Researcher: The target is a bacterial plasmid maintenance system killer protein, with this sequence: MQITYEDDSVRELFEDLCQVQMPKGLMKKQIDPELTRAVKKRYDQLRAADNFYIFQATGLGKPHSLTGMEGCYGVHVTANWRLVVKPIANDTLPETLKNCDTVQIKGVVDYHGKGAKNNWIIP

The starting binder is a nanobody, numbered sequentially along its chain: QVQLQESGGGLVQAGGSLRLSCAASGRTDSIYEVGWFRQAPGKEREFVATVVLKINLLVYADFVKGRFTLSRDNAKNMVYLQMNSLKPEDTAVYYCGASPRYYRRYTADEYDYWGQGTQVTVSS

Computed backbone of the complex, before any changes:
């Protein structure tokens, strides 16, 4: 599928988390390279699927609809981290999602810790 | 409002070490980046190193070449710059900077909050 982002800030943070680009004259040191690989793996799986219905049918990252976020899905990255995505479609019916070739990355959320402190890492 | 205060500067011989500290206070929960810049006389502020807090990414200028190490203590709202193998060309005023927005350029004009600076002098 084609990947879009909610805005440029989400795109830039997401790309830097994956270490896809770095300006000349700079060096970066990732503190948690396993997290970087896990996020990039889900990104690559979304890109490889022809449509969002096929992506869901893989079961990879256990895609699940999110209560309170219309048309959004959570995809597991780690035990605590979720990639939040929105298929660009008029609804979430199976026939509509079979024709959905574009997915928006809304961000990354940390469900780590007990209770109400779910933190958005991205944006 | 974010307040930053540097410490740990001084005079050292070439090949020596210093540890700079940056203490952050105020509304620190809205900060995306905390980093170090340096300014030699007659020059503009030069990027040294920063941490992108939300994703824990450390970014260094190439001239650092592993000589400097950035670290943080979140409980104390502290960012540290361990400077090893110091050279006379490292002589500058070192500034701690913070940005309330994420920008990829790592330039001084992207940072809104600054400390007063701490002098580092490396003698030959």
């Amino acid at each position: 599928m084609q990947i879009t982002y909610e805005d440029d800030s989400v795109r830039e943070l997401f790309e830097d988390l994956c270490q896809v680009q770095m300006p000349k004259g700079l060096m970066k040191k990732q503190i948690d390279p396993e997290l970087t690989r896990a996020v990039k793996k889900r990104y690559d799986q979304l890109r490889a699927a022809d449509n969002f219905y096929i992506f869901q049918a893989t079961g990879l990252g256990k895609p699940h609809s999110l209560t309170g976020m219309e048309g959004c899905y959570g995809v597991h990255v780690t035990a605590n981290w979720r990639l939040v995505v929105k298929p660009i479609a008029n609804d979430t019916l199976p026939e509509t999602l079979k024709n959905c070739d574009t997915v928006q990355i809304k961000g990354v959320v940390d469900y780590h810790g007990k209770g109400a402190k779910n933190n958005w890492i991205i944006p | 409002q974010v307040q930053l205060q540097e410490s740990g500067g001084g005079l050292v011989q070439a090949g020596g070490s210093l540890r700079l500290s940056c203490a952050a206070s105020g509304r620190t929960d809205s900060i995306y980046e905390v980093g170090w810049f340096r300014q030699a006389p007659g020059k503009e502020r030069e990027f040294v190193a920063t941490v992108v807090l939300k994703i824990n990414l450390l970014v260094y200028a190439d001239f650092v070449k592993g000589r400097f190490t950035l670290s943080r203590d979140n409980a104390k709202n502290m960012v540290y710059l361990q400077m090893n193998s110091l050279k006379p060309e490292d002589t500058a005023v070192y500034y701690c900077g913070a940005s309330p927005r994420y920008y990829r350029r790592y330039t001084a004009d992207e940072y809104d909050y600054w400390g007063q600076g701490t002098q580092v002098t490396v003698s030959s």

How does it sit?

Modeller: All structures and binding outcomes here are computed, and none is measured. The binder's CDR2 and adjoining framework run along a target strand, forming backbone hydrogen bonds with target Met27 and Lys29. From CDR3, Tyr102 and Arg104 lie against the target helix bearing Glu12, Leu13, Glu15 and Asp16. Binder Lys54 reaches the target's last residue, Pro123.

Researcher: Binder Arg104 forms salt bridges with target Glu15 and Asp16 and rests on Glu12, near the like-charged Arg11. Is R104H expected to keep, gain or lose binding?

Modeller: It is likely to lose binding. The mutant has no reliable pose, so its contacts are unknown. Histidine is shorter and mostly neutral, which probably suits this acidic patch less well.

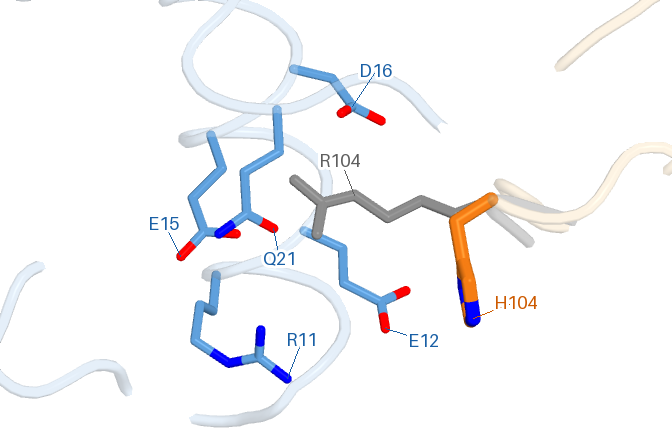
R104H laid onto the earlier pose near target Arg11, Glu12, Glu15 and Asp16, with the old side chain gray, the new one orange and target residues blue. These views use one predicted model apiece and draw its polar contacts as dashes; the text counts only contacts that most of the models share.

Researcher: Tyr103, in CDR3, has no stable contact with the target. Is Y103R predicted to bind more strongly than the running best, our starting design?

Modeller: Yes, far more strongly, and it becomes the running best. Arg103 makes no stable contact either, but binder Tyr32 now packs on target Leu13 and Pro123 and hydrogen-bonds to the Ile121 backbone, while binder Lys54 releases Pro123. The effect seems indirect, perhaps through loop shape or attraction to the acidic helix.

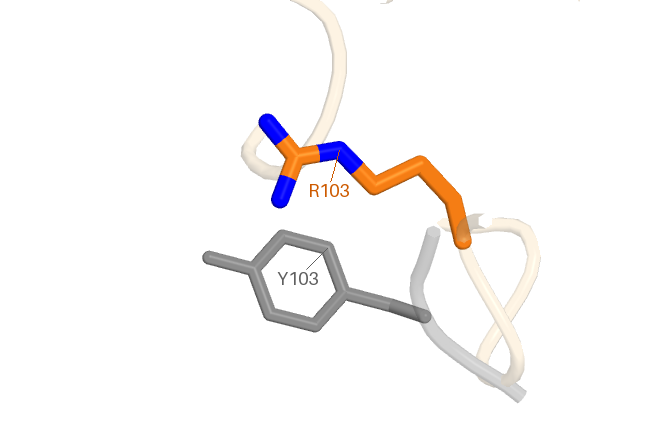
Y103R, with no target residue close enough to draw.

Researcher: Asp112, also in CDR3, makes no lasting contact. Would D112A change the predicted binding?

Modeller: Yes, it is weaker. Alanine stays off the target too, so contacts don't explain the loss. The aspartate may help support the loop.

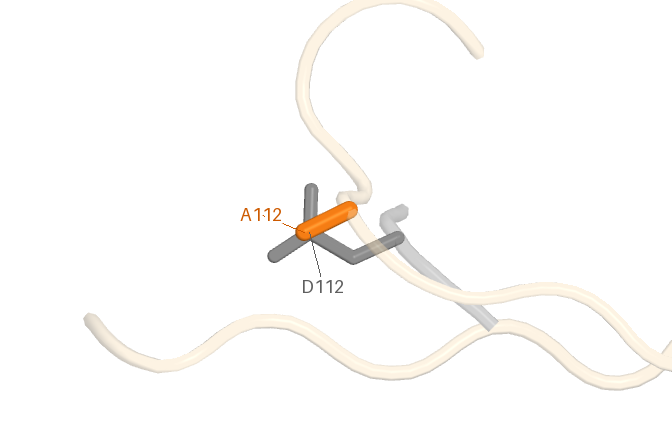
D112A, with no target residue in drawing range.

Researcher: Take Y32N+K54R+T107P. Tyr32 in CDR1 holds target Leu13, Ile121 and Pro123. Lys54 now bonds to the target's Trp120 backbone and packs on Ile121, while Thr107 has no steady partner. What is expected?

Modeller: A large loss of binding is likely. Asn32 and Pro107 make no stable contact, Arg54 trades target Trp120 for the Pro123 backbone, and binder Leu58 stops packing on target Gln30. The missing ring is a suspect, but three simultaneous replacements obscure the cause.

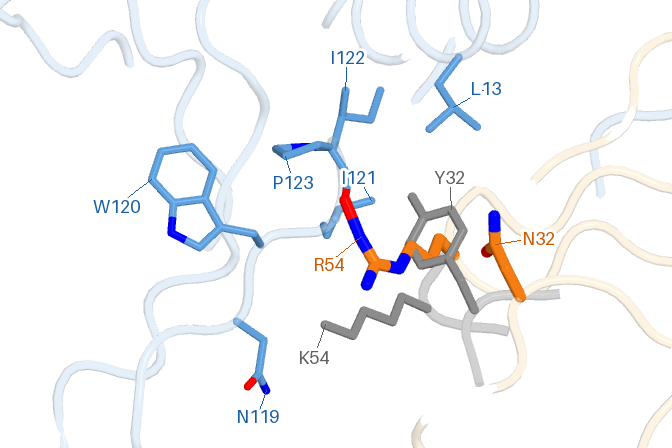
K54R and Y32N near target Leu13, Trp120, Ile121 and Pro123.

Researcher: With K54R alone, replacing the lysine that meets target Trp120 and Ile121, is the mutant a stronger predicted binder than the running best?

Modeller: No, weaker. Arginine keeps both contacts and adds a hydrogen bond to the target's Pro123 backbone, so the contacts give no reason for the loss. Its broader tip may fit less comfortably.

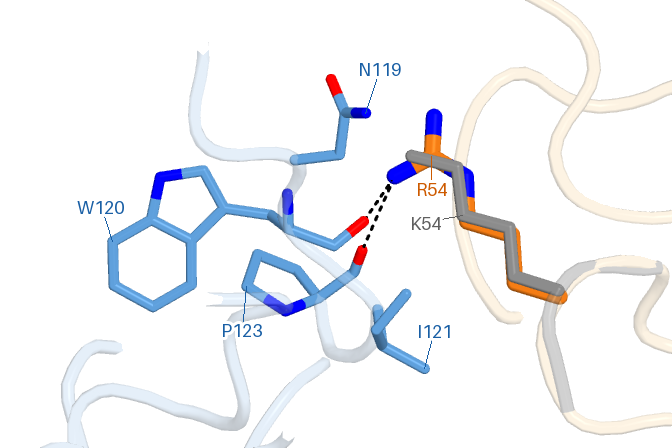
K54R beside target Asn119, Trp120, Ile121 and Pro123.

Researcher: K54R+R105D+T107P changes that same lysine and two CDR3 residues without steady contacts. Would modelled binding differ?

Modeller: Yes, it is much weaker. Arg54 retains the lysine's partners, Asp105 and Pro107 stay off the target, and binder Arg104 gains hydrogen bonds with target Glu12. Proline or the charge reversal might disturb CDR3, though the contacts don't show why binding falls.

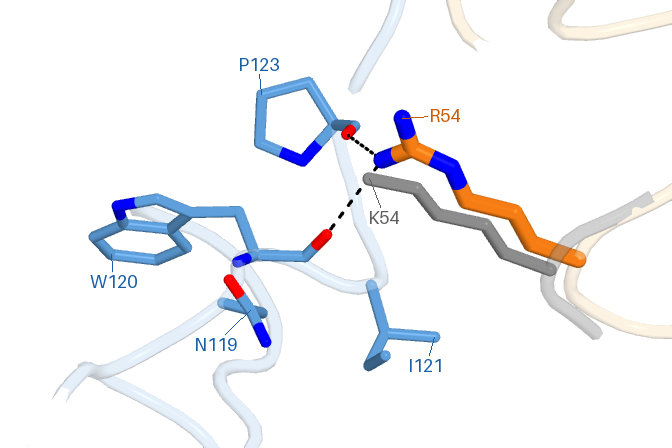
K54R among target Asn119, Trp120, Ile121 and Pro123.

Researcher: Y32N+K54R+R105D alters both residues holding the target's C-terminal end, plus the noncontacting Arg105. Should we expect it to keep, gain or lose binding?

Modeller: It is likely to lose a great deal. No dependable pose emerges. Disturbing two neighbouring anchors together is a plausible cause, but the replacements can't be separated here.

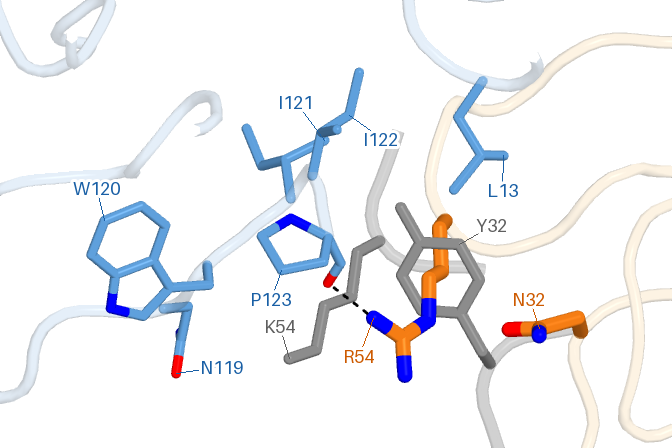
K54R and Y32N with target Leu13 and Asn119 through Pro123.

Researcher: In Y32N+E33M+E110K, the tyrosine on target Leu13 and Pro123 changes along with two glutamates that lack stable contacts. Is it predicted to be stronger than the running best?

Modeller: No, far weaker. None of the new residues engages the target. Binder Ile55 also leaves target Trp81, and binder Tyr102 stops packing on target Asp16. The loosening spreads, possibly starting from position 32.

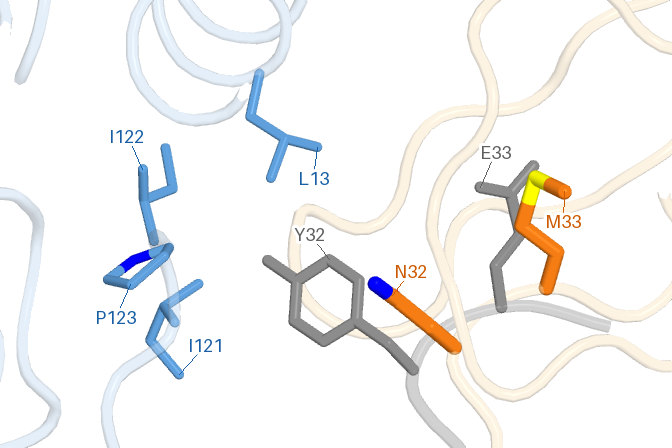
Y32N and E33M near target Leu13, Ile121, Ile122 and Pro123.

Researcher: Arg105 has no steady target partner. Would R105D by itself make a predicted difference?

Modeller: Yes, binding is weaker. Asp105 finds no partner, although binder Arg104 adds a backbone hydrogen bond to target Glu12 and packs on Pro23. Negative charge near an acidic helix could be a cost in this setting, but the contacts don't establish that.

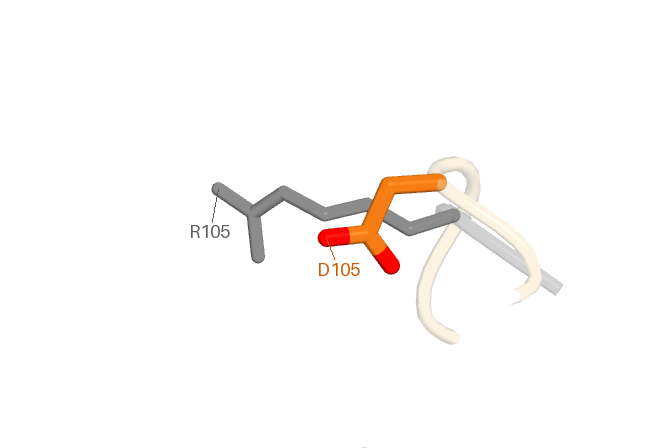
R105D, with no target residue near enough to show.

Researcher: Consider K54T+N56K+R104K. Lys54 meets target Trp120 and Ile121, Asn56 grazes target Gln30 and Ile31, and Arg104 bridges to target Glu15 and Asp16. Which way is binding expected to go?

Modeller: Sharply down, with no trustworthy pose. Lysine keeps the charge at 104 but lacks arginine's forked tip for engaging two acids, and threonine shortens the reach at 54. Any of the three replacements could contribute.

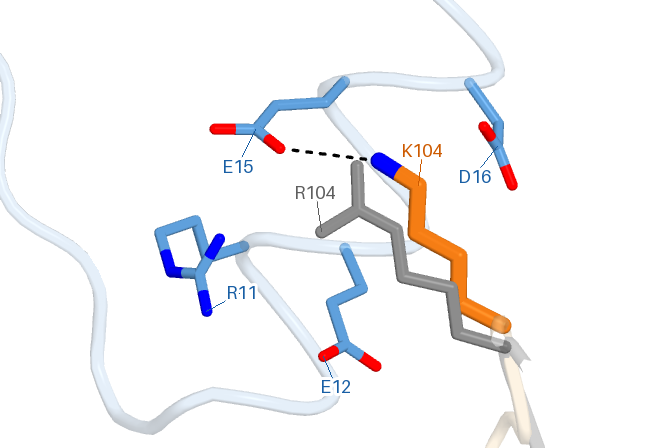
R104K beside target Arg11, Glu12, Glu15 and Asp16.

Researcher: Y32N alone replaces the ring that packs on target Leu13 and Pro123 and bonds to the Ile121 backbone. Is this mutant modelled as stronger than the running best?

Modeller: No, much weaker. Asn32 holds none of those contacts, and binder Ile55 loses target Trp81, though binder Leu57 gains target Asp16. Asparagine seems too short and polar to span the site. This replacement could account for much of the loss in the combinations containing it.

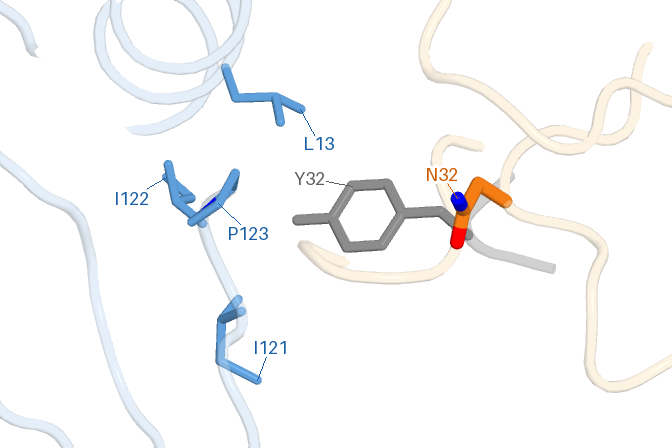
Y32N facing target Leu13, Ile121, Ile122 and Pro123.

Researcher: Binder Ile55 sits among target Leu13, Leu17, Leu35 and Trp81. Would I55F alter predicted binding?

Modeller: Yes, it is far weaker. Phenylalanine gains target Ile121 and Ile122 but loses Leu17. This hydrophobic pocket apparently cares about shape, favoring a compact branched side chain over a flat ring.

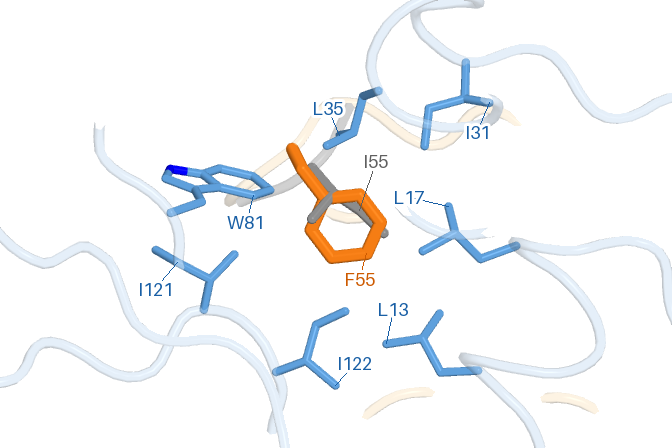
I55F amid target Leu13, Leu17, Leu35, Trp81, Ile121 and Ile122.

Researcher: E33M+R105D+E110K changes three charged residues, none in steady contact with the target. Is it expected to keep, gain or lose binding?

Modeller: It is likely to gain, and these three join Y103R in the running best. Asp105 brushes target Met27, while Met33 and Lys110 stay clear. Binder Arg104 gains hydrogen bonds with target Glu12, but those also appear in a weaker mutant. Since R105D alone is unfavorable, the other two may offset its charge or reshape the loops. No single replacement can take the credit.

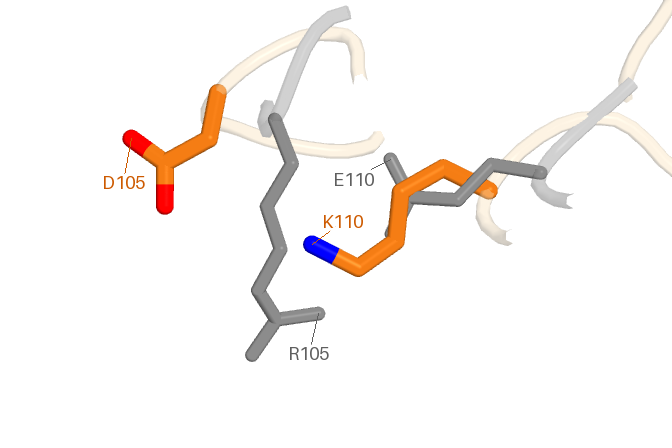
R105D and E110K, with no target residue close enough to draw.

Researcher: Binder Tyr106 now packs on target Met27. Is Y106E a stronger predicted binder than the running best?

Modeller: No, weaker. Glutamate still touches that methionine, but probably offers it a poorer surface than a ring does, and brings negative charge near target Asp16.

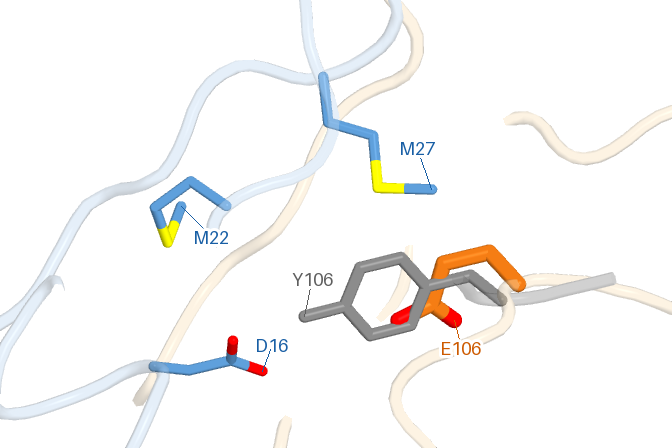
Y106E near target Asp16, Met22 and Met27.

Researcher: Take Y32L+L57F+L58K. Tyr32 holds target Leu13, Ile121 and Pro123, Leu57 packs on target Lys29 and Ile31, and Leu58 both packs and pairs backbones with target Gln30. Would computed binding differ?

Modeller: Yes, it is weaker. Leu32 only skims the target, and Lys58 keeps the backbone bond without the packing. Phe57 adds target Leu13 and Asp16, and binder Val52 also reaches Leu13. That extra packing may partly make up for the lost tyrosine.

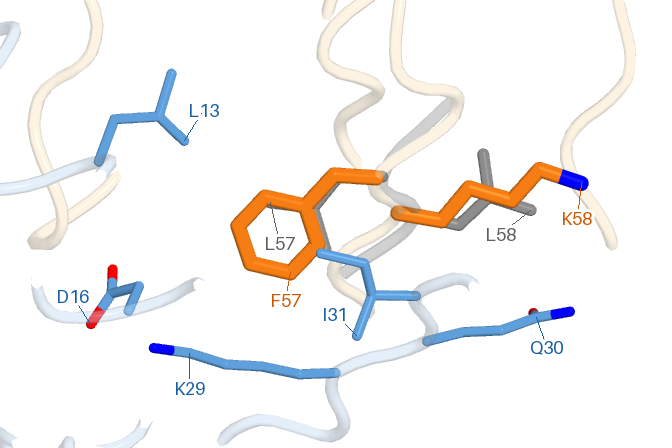
L57F and L58K with target Leu13, Asp16, Lys29, Gln30 and Ile31.

Researcher: In R101S+R103Y+Y106F, Arg101 grazes target Ser9, Arg103 grazes target Glu12, and Tyr106 rests on target Met27. What is expected for binding?

Modeller: A large loss is likely. Ser101 drops its light contact, while Tyr103 and Phe106 keep the same partners. Removing two positive charges beside the acidic helix may matter, and R103Y undoes an earlier gain, but neither explanation is isolated here.

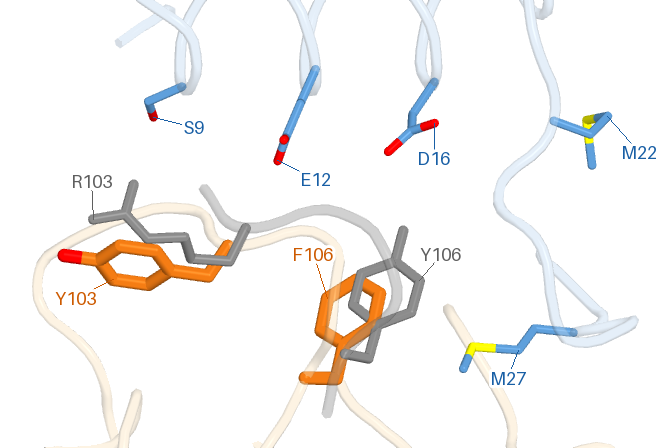
Y106F and R103Y near target Ser9, Glu12, Asp16, Met22 and Met27.

Researcher: Y32L+P100E+R103S changes the tyrosine on target Leu13 and Pro123, a proline without stable contacts, and the arginine brushing target Glu12. Is it predicted to beat the running best?

Modeller: No, it is far weaker. Leu32 and Glu100 hold nothing, and Ser103 still brushes Glu12. Binder Ile55 loses target Ile31 and Trp81, and binder Arg104 loses its bond to the Glu12 backbone, despite some new packing elsewhere. Both the lost ring and a more negative CDR3 could contribute.

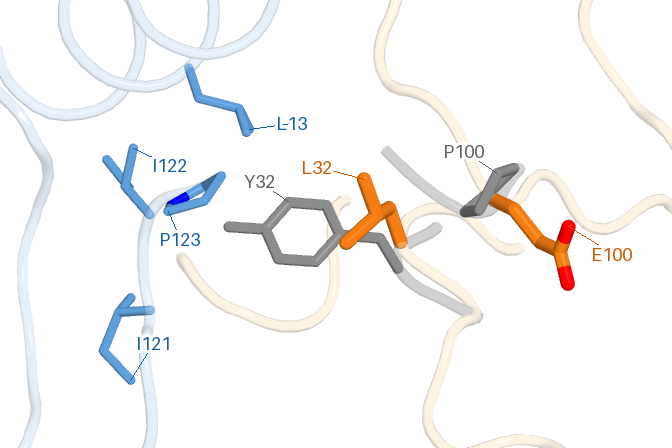
Y32L and P100E near target Leu13, Ile121, Ile122 and Pro123.

Researcher: Would Y32L alone, replacing the tyrosine that spans target Leu13, Ile121 and Pro123, change predicted binding?

Modeller: Yes, it is much weaker. Leucine makes no lasting contact, binder Ile55 loses target Leu13, and binder Leu58 stops packing on target Gln30. As asparagine also fares poorly, the site probably needs tyrosine's combination of reach, ring and hydroxyl.

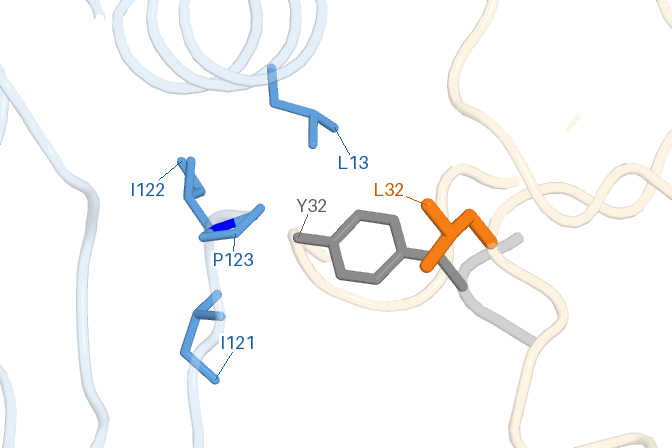
Y32L facing target Leu13, Ile121, Ile122 and Pro123.

Researcher: Which design is best overall?

Modeller: It carries E33M+Y103R+R105D+E110K and is predicted to bind far better than the start, with moderate confidence in its interface. Its sequence is: QVQLQESGGGLVQAGGSLRLSCAASGRTDSIYMVGWFRQAPGKEREFVATVVLKINLLVYADFVKGRFTLSRDNAKNMVYLQMNSLKPEDTAVYYCGASPRYRRDYTADKYDYWGQGTQVTVSS

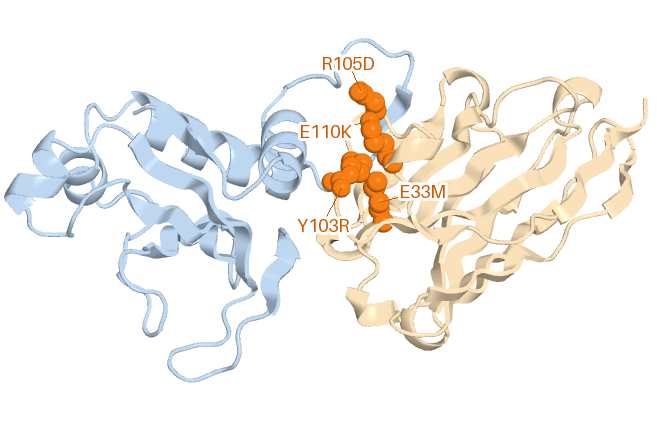
The final complex, with the target pale blue, the binder pale orange and side chains differing from the start as orange spheres.

Researcher: What does this target want from a binder?

Modeller: The predictions favor tyrosine at binder position 32 and lysine at 54 against the target's C-terminal end, with isoleucine at 55 in the hydrophobic pocket. The target's acidic helix is served by binder Tyr102 and Arg104, with arginine favored at 103 despite little direct contact. A ring at binder position 106 suits target Met27. Binder Leu58, Tyr60 and Asp62 pair through their backbones with target Gln30, Lys28 and Leu26, one residue along from the starting alignment.

The predictions argue against asparagine or leucine at binder position 32, arginine at 54, phenylalanine at 55, histidine at 104, glutamate at 106 and alanine at 112. They favor judging peripheral charge changes in combination, since added contacts alone don't ensure stronger predicted binding.